The starting design is a nanobody that sits against a bacterial DUF2383 domain-containing protein, using its CDR2, its CDR3 and part of its framework.

Target sequence: MFRKLLSILRADIGKDGPVNAKNPLEIVKASYRDLCRLAEQIEDHAQKAPYPHVAQRLKLIAAEKRSIAGLLKDKMLSLGAHPEESKFDIKGGKNHWERIAKDIDDQRALENQFQEYAVLLAEQAPEISDLLERIVADQAHHRESLLDLLARADPQANLS

Starting nanobody: QVQLAESGGGLVQAGGSLRLSCAASGRTLSNGGMGWFRQAPGKERDFVAGIIYSLGRTYYADSVKGRFTITRDNYKNTLYLQMDSLKPEDTAVYYCKGFGYDDSRGAWISVWGQGTLVTVSS

A model of the two together, with the target as the first chain:
Amino acid sequence: MFRKLLSILRADIGKDGPVNAKNPLEIVKASYRDLCRLAEQIEDHAQKAPYPHVAQRLKLIAAEKRSIAGLLKDKMLSLGAHPEESKFDIKGGKNHWERIAKDIDDQRALENQFQEYAVLLAEQAPEISDLLERIVADQAHHRESLLDLLARADPQANLS
Amino acid sequence: QVQLAESGGGLVQAGGSLRLSCAASGRTLSNGGMGWFRQAPGKERDFVAGIIYSLGRTYYADSVKGRFTITRDNYKNTLYLQMDSLKPEDTAVYYCKGFGYDDSRGAWISVWGQGTLVTVSS
């Protein structure tokens, strides 16, 4: 009873997400799906990149995200659940600069969401909370690499 | 609105030095950076050097590493490009670029200066 009350109070402090999930398993499933969606989005943007070395950098980010998503997949399997096959709505852009800008925005949003989930789960599911914090830390260099790519991009390129 | 004004271009002999300035006026782009691009006649505009504010790091194109140095004077809100050991291949119009997240638009934006011509003669 006492731990369930604390869990309810902590949920009232957090914001509702697109998944109304106070269930740790549903949070793991949503987090896995969100990582996979962003990996697919970045992979799509790599295929459209203006130079091979840029494409390769984006492919490496996408591959690392899929590897990190594997931690959440393993957690789902340990809880008796299986990942669902999904088709994702990925964001595009009119040029390389716009696509990278959207990837930076999505990376920030994902980090913020995982941090909010970690706070929400700190008492009721501390193992999952710790996993989400670890995943945010493992991804920090992806935002830095995307910013470097944005700094090097010409927003007017590929318009001619 | 952010406005950028380049200065310091001109004619210089190969092996010489030149310092470009880019004065930024108006709103500061705190979550982004600034940099230099160049466009030689008949070529695409290429990245030269940049600073990303949140990372505190400078970045250079391979072709200019060790010869060019980018610095920023935060007090004057001015970006500098010190160009040493200039080569005829460095001849181009040099553009200052600023970029950052604009909270009022909810989007990443970029701005360009008008450019300053650098000519390196042999």
């Amino acid at each position: 009873m006492f731990r369930k009350l604390l869990s309810i109070l902590r949920a009232d402090i957090g914001k509702d997400g697109p998944v109304n999930a106070k269930n740790p398993l549903e949070i793991v499933k949503a987090s896995y799906r969100d990582l996979c969606r962003l990996a697919e989005q970045i992979e799509d943007h790599a295929q459209k990149a203006p130079y091979p070395h840029v494409a390769q950098r984006l492919k490496l980010i996408a591959a690392e995200k899929r590897s990190i998503a594997g931690l959440l997949k393993d957690k789902m399997l340990s809880l008796g659940a299986h990942p669902e096959e999904s088709k994702f709505d990925i964001k595009g852009g009119k040029n390389h600069w716009e696509r990278i800008a959207k990837d930076i925005d999505d990376q920030r949003a994902l980090e913020n969401q995982f941090q909010e989930y970690a706070v929400l789960l700190a008492e009721q599911a501390p193992e999952i909370s710790d996993l989400l914090e670890r995943i945010v830390a493992d991804q920090a260099h992806h935002r830095e690499s995307l910013l470097d790519l944005l700094a090097r991009a010409d927003p007017q390129a590929n318009l001619s | 609105q952010v406005q950028l004004a380049e200065s310091g271009g001109g004619l210089v002999q190969a092996g010489g030095s030149l310092r470009l300035s880019c004065a930024a006026s108006g709103r500061t782009l705190s979550n982004g950076g600034m940099g230099w691009f160049r466009q030689a006649p008949g070529k695409e505009r290429d990245f030269v050097a940049g600073i990303i504010y949140s990372l505190g790091r400078t970045y250079y194109a391979d072709s200019v590493k060790g010869r060019f140095t980018i610095t920023r004077d935060n007090y004057k809100n001015t970006l500098y490009l010190q160009m040493d050991s200039l080569k005829p291949e460095d001849t181009a119009v040099y553009y200052c670029k600023g970029f950052g997240y604009d909270d009022s638009r909810g989007a990443w934006i970029s701005v360009w200066g008008q450019g300053t011509l650098v000519t390196v003669s042999s």

All structures and changes in binding described here are computed, not measured. Residues are numbered sequentially along each chain, without an antibody numbering scheme.

The site is a helical surface with adjoining loops. From the nanobody's CDR2, Ile52 rests on the target's Leu147, Asp148 and Ala151, and Tyr59 on Asp148. Its neighbors Leu55 and Arg57 meet the target's Glu144, the arginine through a salt bridge. From CDR3, Phe99 and Trp108 cover a largely hydrophobic patch that includes the target's Trp97 and Leu150, and Ser110 also touches that tryptophan. The nanobody's Lys97 hydrogen-bonds to the target backbone at Leu150 and Ala153. Framework residues Phe37, Phe47, Arg45 and Trp112 line the target's stretch from Ala151 to Gln156, while framework Glu44 reaches the target's Tyr51.

Each round mutates the reference, meaning the best design so far, and is compared with it.

Round 1 makes Ile52→Val + Ser110→Glu, and the pair comes out far behind in the prediction. Valine is a carbon shorter than isoleucine, and it only grazes the target's Leu147 and Ala151 and no longer reaches Asp148. The glutamate hydrogen-bonds to the target's Trp97 and adds contact with Pro155, while the nanobody's Tyr59 picks up Arg152. Looser packing in CDR2 or a charge beside nonpolar rings could outweigh those gains, but the two mutations cannot be separated.

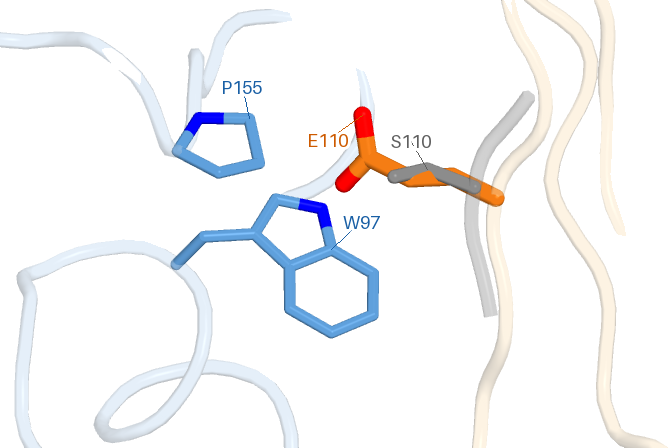
Ser110→Glu beside the target's Trp97 and Pro155, with the old side chain gray, the new one orange and target residues blue, as in all the close-ups. The close-ups each come from a single predicted structure, whose polar contacts are dashed; the description keeps to bonds found in a majority of the models.

Round 2 tries Phe99→Tyr, which the calculation favors, so it becomes the reference. The ring in CDR3 stays on the target's Leu150 and Ala151, although both it and the nanobody's Ser110 lose contact with the target's Trp97. Tyrosine keeps the aromatic surface and adds a hydroxyl that may suit a partly exposed position. No new hydrogen bond from it appears, however, and the contacts do not explain the gain.

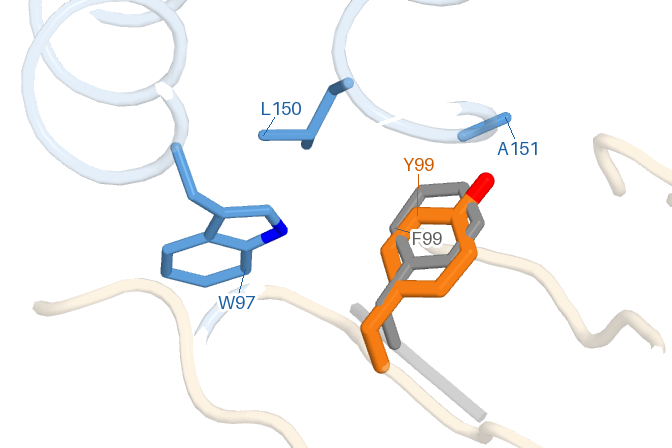
Phe99→Tyr with the target's Trp97, Leu150 and Ala151.

In round 3, Ser110→Arg leaves the nanobody much less likely to bind, by the model. The reference serine lies against the target's Pro155, whereas the arginine variant has no reliable placement on the target. A long, charged side chain may be hard to accommodate there, particularly with the nanobody's own Lys97 reaching for the same proline.

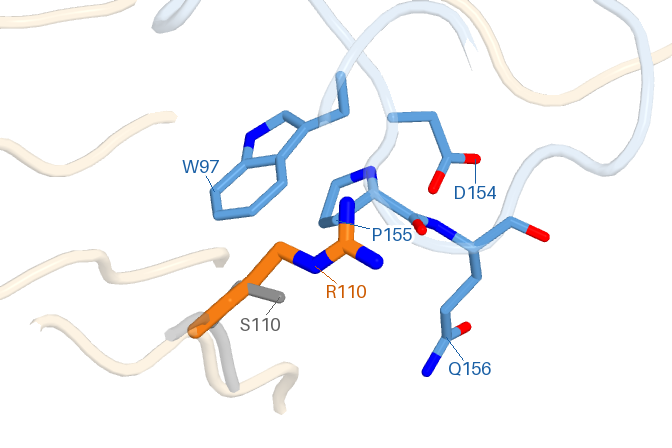
Ser110→Arg superimposed on the reference pose, near the target's Trp97, Asp154, Pro155 and Gln156.

Round 4 turns to CDR2 with Ser54→His, and the result is far inferior by the score. Like the serine, histidine only brushes the target's Leu147, but the neighboring Leu55 of the nanobody now loses its hold on that residue. The bulky ring may disturb the loop while offering little in return.

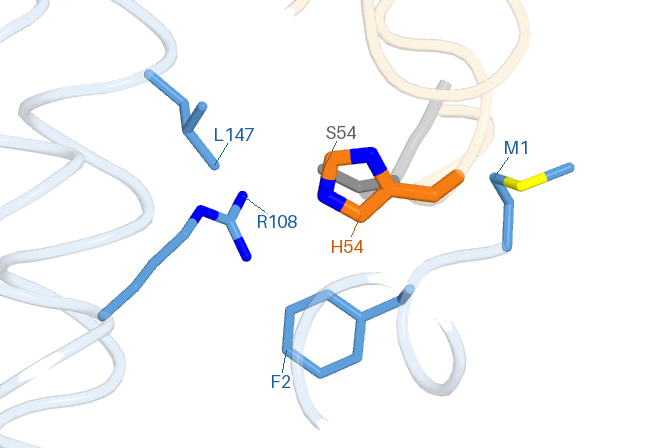
Ser54→His, with the reference laid onto the variant's pose, among the target's Met1, Phe2, Arg108 and Leu147.

Ser54→Ala, in round 5, is expected to hurt binding. The faint contact with the target's Leu147 disappears, though the nanobody's Ser110 regains the target's Trp97. Since alanine is serine without its hydroxyl, crowding is an unlikely cause. The polar group may help the loop keep its shape or interact with water.

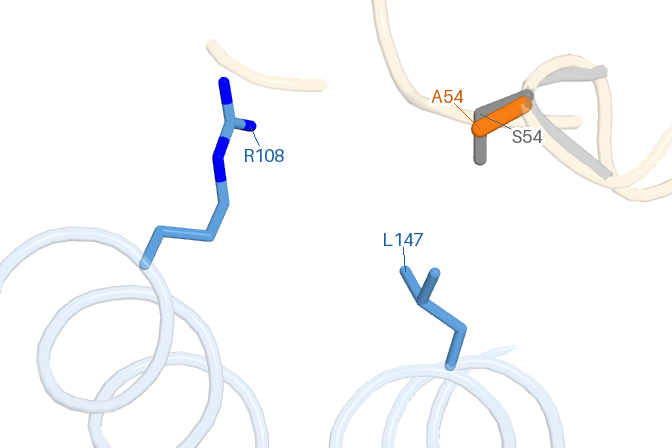
Ser54→Ala near the target's Arg108 and Leu147.

Round 6 combines Tyr53→Leu + Asp103→Ser, which the calculation strongly disfavors. Neither position, one in CDR2 and one in CDR3, has a lasting contact with the target before or after. The only difference at the interface is that the nanobody's Ser110 again touches the target's Trp97, which does not account for the loss. One or both of the original residues may support the conformation of the loops.

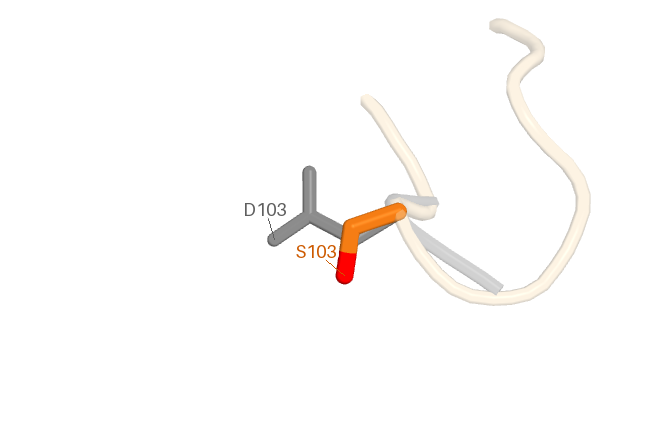
Asp103→Ser, with no target residue close enough to be drawn.

With Ser54→Met in round 7, the design falls well behind in the prediction. Methionine trades the serine's light touch on the target's Leu147 for an equally light one on the target's Arg108, and the nanobody's Ser110 once more meets the target's Trp97. The long, greasy side chain seems to find no pocket. Serine has now outperformed a small nonpolar residue, a large one and a ring at this position.

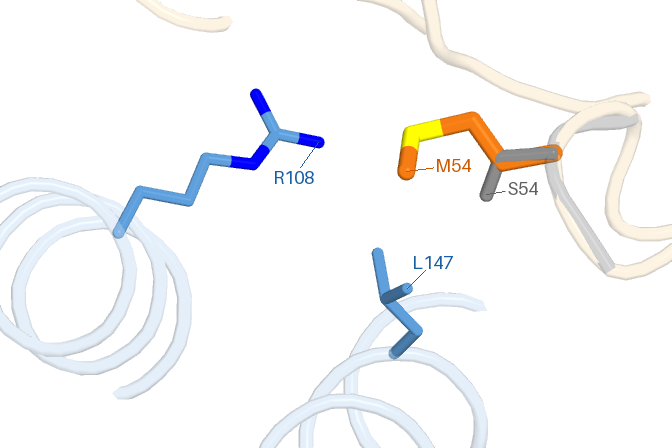
Ser54→Met alongside the target's Arg108 and Leu147.

Round 8 introduces Tyr99→Pro, and by the model binding becomes far less likely. Tyrosine covered the target's Leu150 and Ala151, and with proline the complex cannot be modelled with confidence. Proline removes the aromatic ring, restricts the backbone and lacks an amide hydrogen, so it could damage both the contact and the base of CDR3.

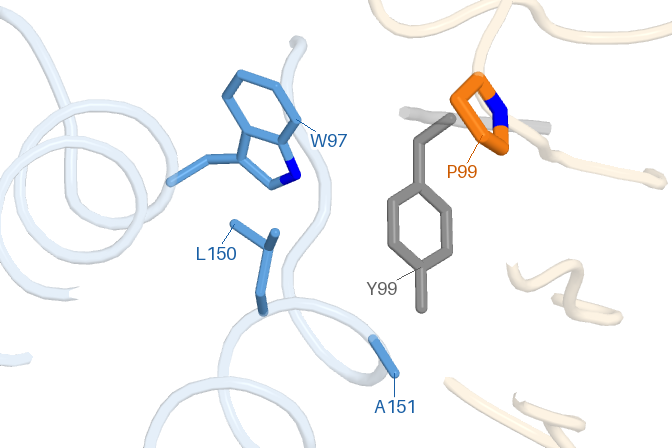
Tyr99→Pro overlaid on the reference pose, with the target's Trp97, Leu150 and Ala151.

Round 9 pairs Ile52→Ala + Lys97→Trp, a combination that is markedly inferior by the score. No dependable pose emerges. Alanine is probably too short to replace the isoleucine on the target's Leu147, Asp148 and Ala151. In the reference, the nanobody's Lys97 lies against the target's Pro155 and hydrogen-bonds to the backbone of Leu150, Ala151 and Ala153. A lysine amine suits the carbonyls left free where a helix ends, and an indole is a poor substitute. Either loss could be enough.

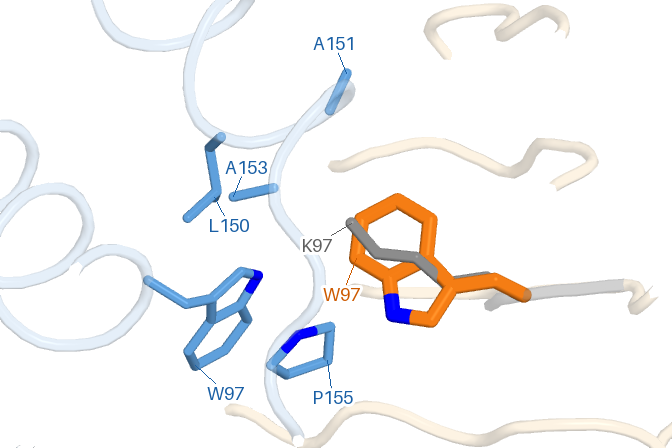
The nanobody's Lys97→Trp placed on the reference pose, beside the target's Trp97, Leu150, Ala151, Ala153 and Pro155.

Ser110→Phe, in round 10, is expected to help binding and joins Tyr99 in the new reference. Where serine met only the target's Pro155, phenylalanine spans Trp97, Pro155 and Gln156. Aromatic rings pack well against both tryptophan and proline, and this one plausibly fills space that serine left open. The design gains even though the nanobody's Trp108 slips off the target's Ile104. Size alone is therefore unlikely to explain the trouble with arginine at position 110.

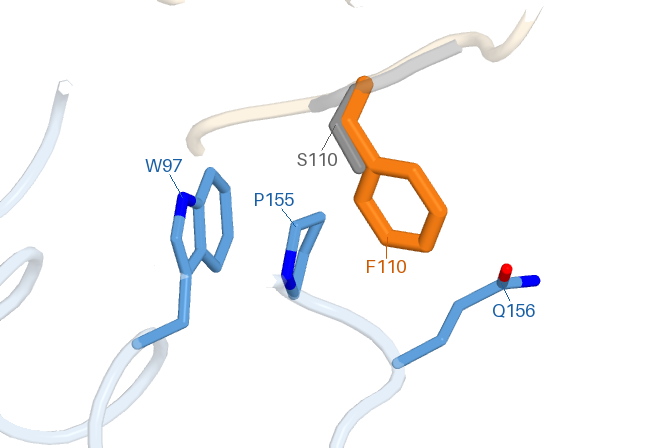
Ser110→Phe with the target's Trp97, Pro155 and Gln156.

Round 11 tests Ser54→Gly + Tyr99→Phe, and the calculation disfavors it. Glycine has no steady contact with the target, and the nanobody's Leu55 loses the target's Leu147. Meanwhile Phe99 adds the target's Trp97 to Leu150 and Ala151, and the nanobody's Trp108 gains Ile104 and Leu147. Extra contacts evidently do not guarantee a better prediction. The result agrees with the earlier preferences for Ser54 and Tyr99, without showing how much each contributes.

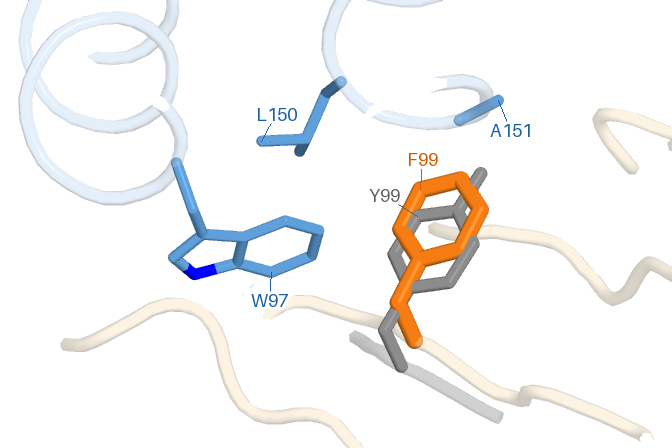
Tyr99→Phe next to the target's Trp97, Leu150 and Ala151.

In round 12, Phe110→Asn comes out a long way behind in the prediction. Asparagine still touches the target's Trp97 and Pro155, but not Gln156. The nanobody's Lys97 also loses its contact with Pro155 and its hydrogen bonds to the backbone of Leu150 and Ala151. This suggests that the phenyl ring helps to seat the nearby lysine as well as supplying its own surface.

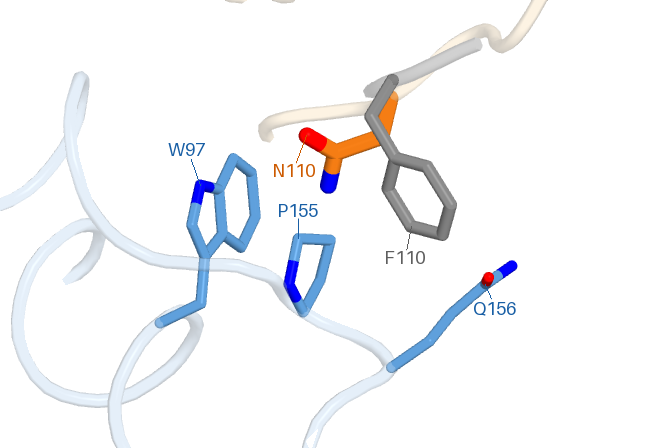
Phe110→Asn by the target's Trp97, Pro155 and Gln156.

Round 13 makes Phe110→Leu, which is inferior by the score, though less severely than asparagine. Leucine likewise keeps the target's Trp97 and Pro155 and misses Gln156. Around it, the nanobody's Lys97 and Trp112 come away from Pro155, and Phe37 from Asp154. Hydrophobicity appears to provide part of what this position needs, and the reach and flat face of a ring may provide the rest.

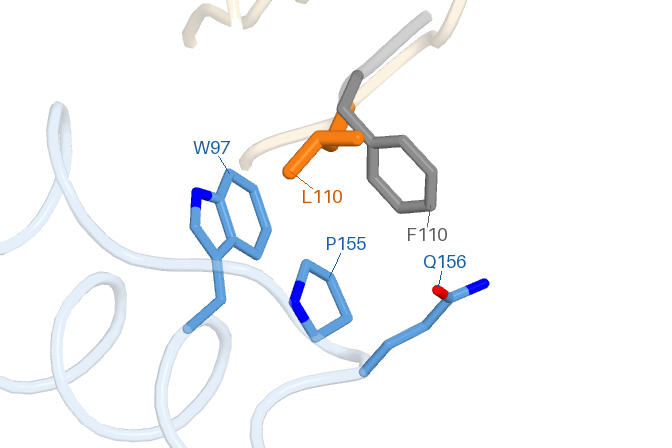
Phe110→Leu against the target's Trp97, Pro155 and Gln156.

Tyr99→Phe + Phe110→Asp, in round 14, is expected to hurt binding badly. Position 99 retains the target's Leu150 and Ala151, while aspartate touches Trp97 and Pro155 without reaching Gln156. The nanobody's Trp108 gains Ile104 and Leu147, but its Phe37, Leu55 and Lys97 lose Asp154, Leu147 and Pro155, respectively. A short, charged group on a nonpolar patch is a plausible liability, although the removal of the tyrosine hydroxyl may share the blame.

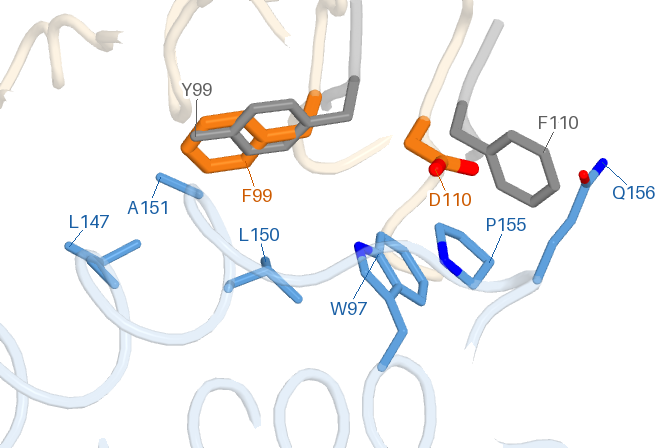
Tyr99→Phe + Phe110→Asp with the target's Trp97, Leu147, Leu150, Ala151, Pro155 and Gln156.

Round 15 tries Arg57→Lys, which is about level in the prediction, and the reference keeps its arginine. Both CDR2 side chains form a salt bridge with the target's Glu144. A positive charge on a long, flexible arm seems to serve here, whichever group carries it.

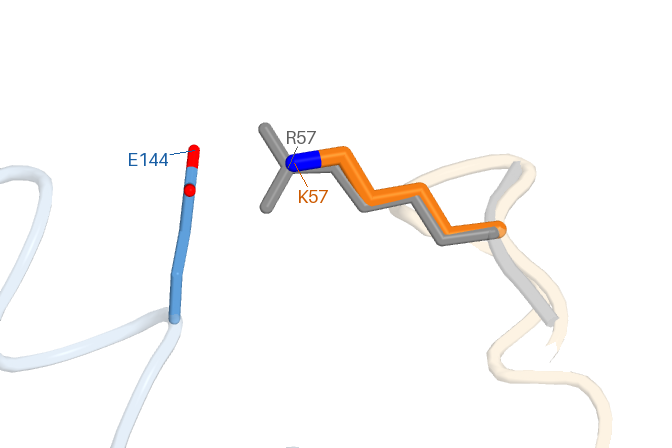
Arg57→Lys opposite the target's Glu144.

In round 16, Ile52→Ala + Ile109→Val is heavily disfavored by the calculation. The variant yields no trustworthy pose to inspect. In the reference, Ile52 lies on the target's Leu147 and Ala151, whereas Ile109 in CDR3 only skims the target's Trp97. Every design that shortens Ile52 has fared much worse, which makes it the likelier cause, but it has always changed together with another residue.

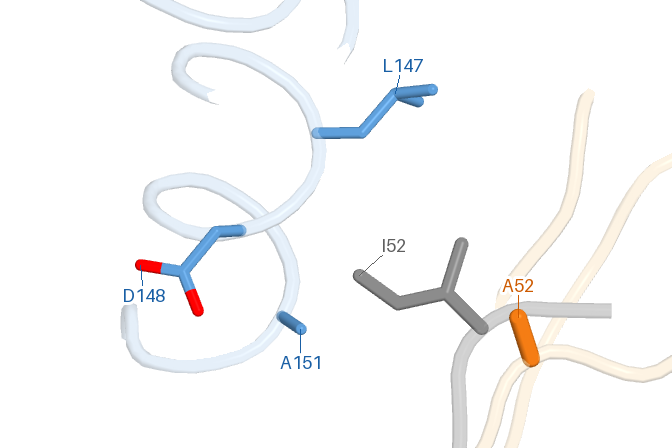
Ile52→Ala set onto the reference pose, near the target's Leu147, Asp148 and Ala151.

Round 17 brings Thr28→Ser + Tyr59→Ile, and the pair is superior by the score, so both mutations enter the reference. Position 28, in CDR1, has no persistent contact with the target in either form. At position 59, tyrosine lay on the target's Asp148, and isoleucine lies on Arg152 instead. A branched hydrocarbon can pack along the nonpolar stem of an arginine, which may be a better match than a ring against an acidic residue. That is a reasonable explanation, though neither mutation is tested alone.

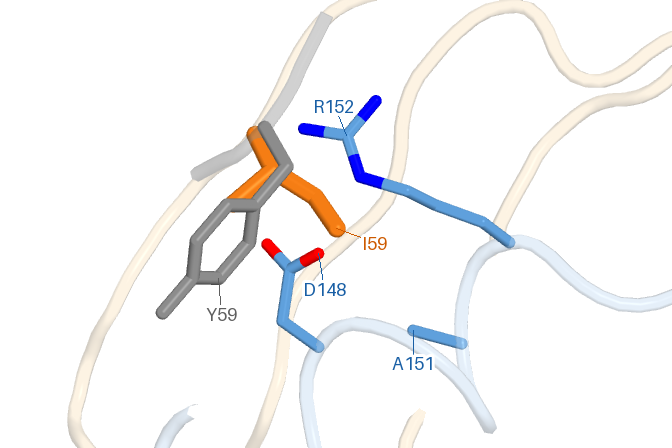
Tyr59→Ile with the target's Asp148, Ala151 and Arg152.

Round 18 makes Ser54→Asn + Ile109→Leu, with essentially no change in predicted binding, and neither is carried forward. Asparagine gives up the serine's marginal contact with the target's Leu147, while leucine skims the target's Trp97 just as isoleucine did. Unless the two effects cancel, position 54 accepts another small polar residue, which implies that its character matters more than its contact with Leu147.

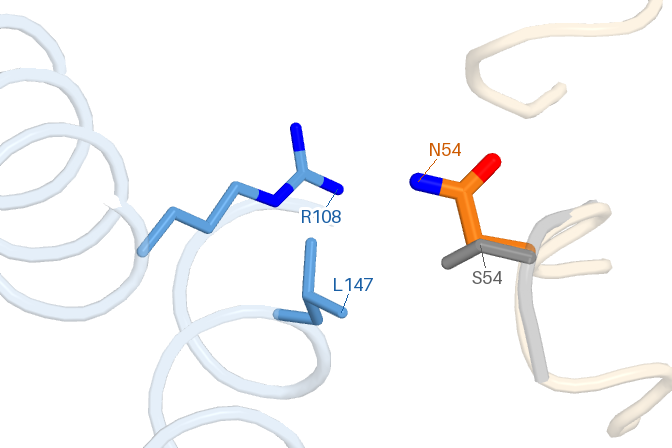
Ser54→Asn near the target's Arg108 and Leu147.

The best design overall is the reference from round 17, carrying Thr28→Ser + Tyr59→Ile + Phe99→Tyr + Ser110→Phe. It comes out far ahead of the start in the prediction, and its interface is modelled with confidence.

Final nanobody: QVQLAESGGGLVQAGGSLRLSCAASGRSLSNGGMGWFRQAPGKERDFVAGIIYSLGRTIYADSVKGRFTITRDNYKNTLYLQMDSLKPEDTAVYYCKGYGYDDSRGAWIFVWGQGTLVTVSS

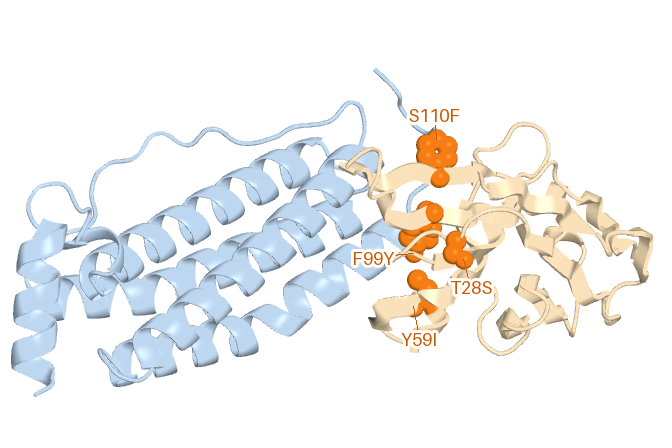
The whole final complex, with the target pale blue, the nanobody pale orange and the side chains that differ from the start as orange spheres.

For this target, the predictions favor aromatic side chains in CDR3. Phe110 bridges the target's Trp97, Pro155 and Gln156, and Tyr99 covers Trp97, Leu150 and Ala151 in the final model. Between these rings and the target loop, the nanobody's Lys97 supplies hydrogen bonds to the backbone. The nanobody's Trp108, never mutated, packs on the target's Ala101, Ile104 and Leu150 and hydrogen-bonds to Asp105. The framework contacts are also untested but persist, including Phe37, Phe47 and Trp112 along the target's Ala151 to Gln156, and the salt bridge from Arg45 to Asp154.

In CDR2, the predictions favor a full-sized hydrophobic residue at 52 over the target's Leu147 and Ala151, a small polar residue at 54, a positive charge at 57 facing Glu144, and probably an isoleucine at 59 against Arg152. They argue against charged or small polar residues at 110, proline at 99, and bulky or nonpolar residues at 54. They also counsel caution about shortening Ile52, replacing Lys97, or assuming that loop residues such as Tyr53 and Asp103 are free to change because they do not touch the target.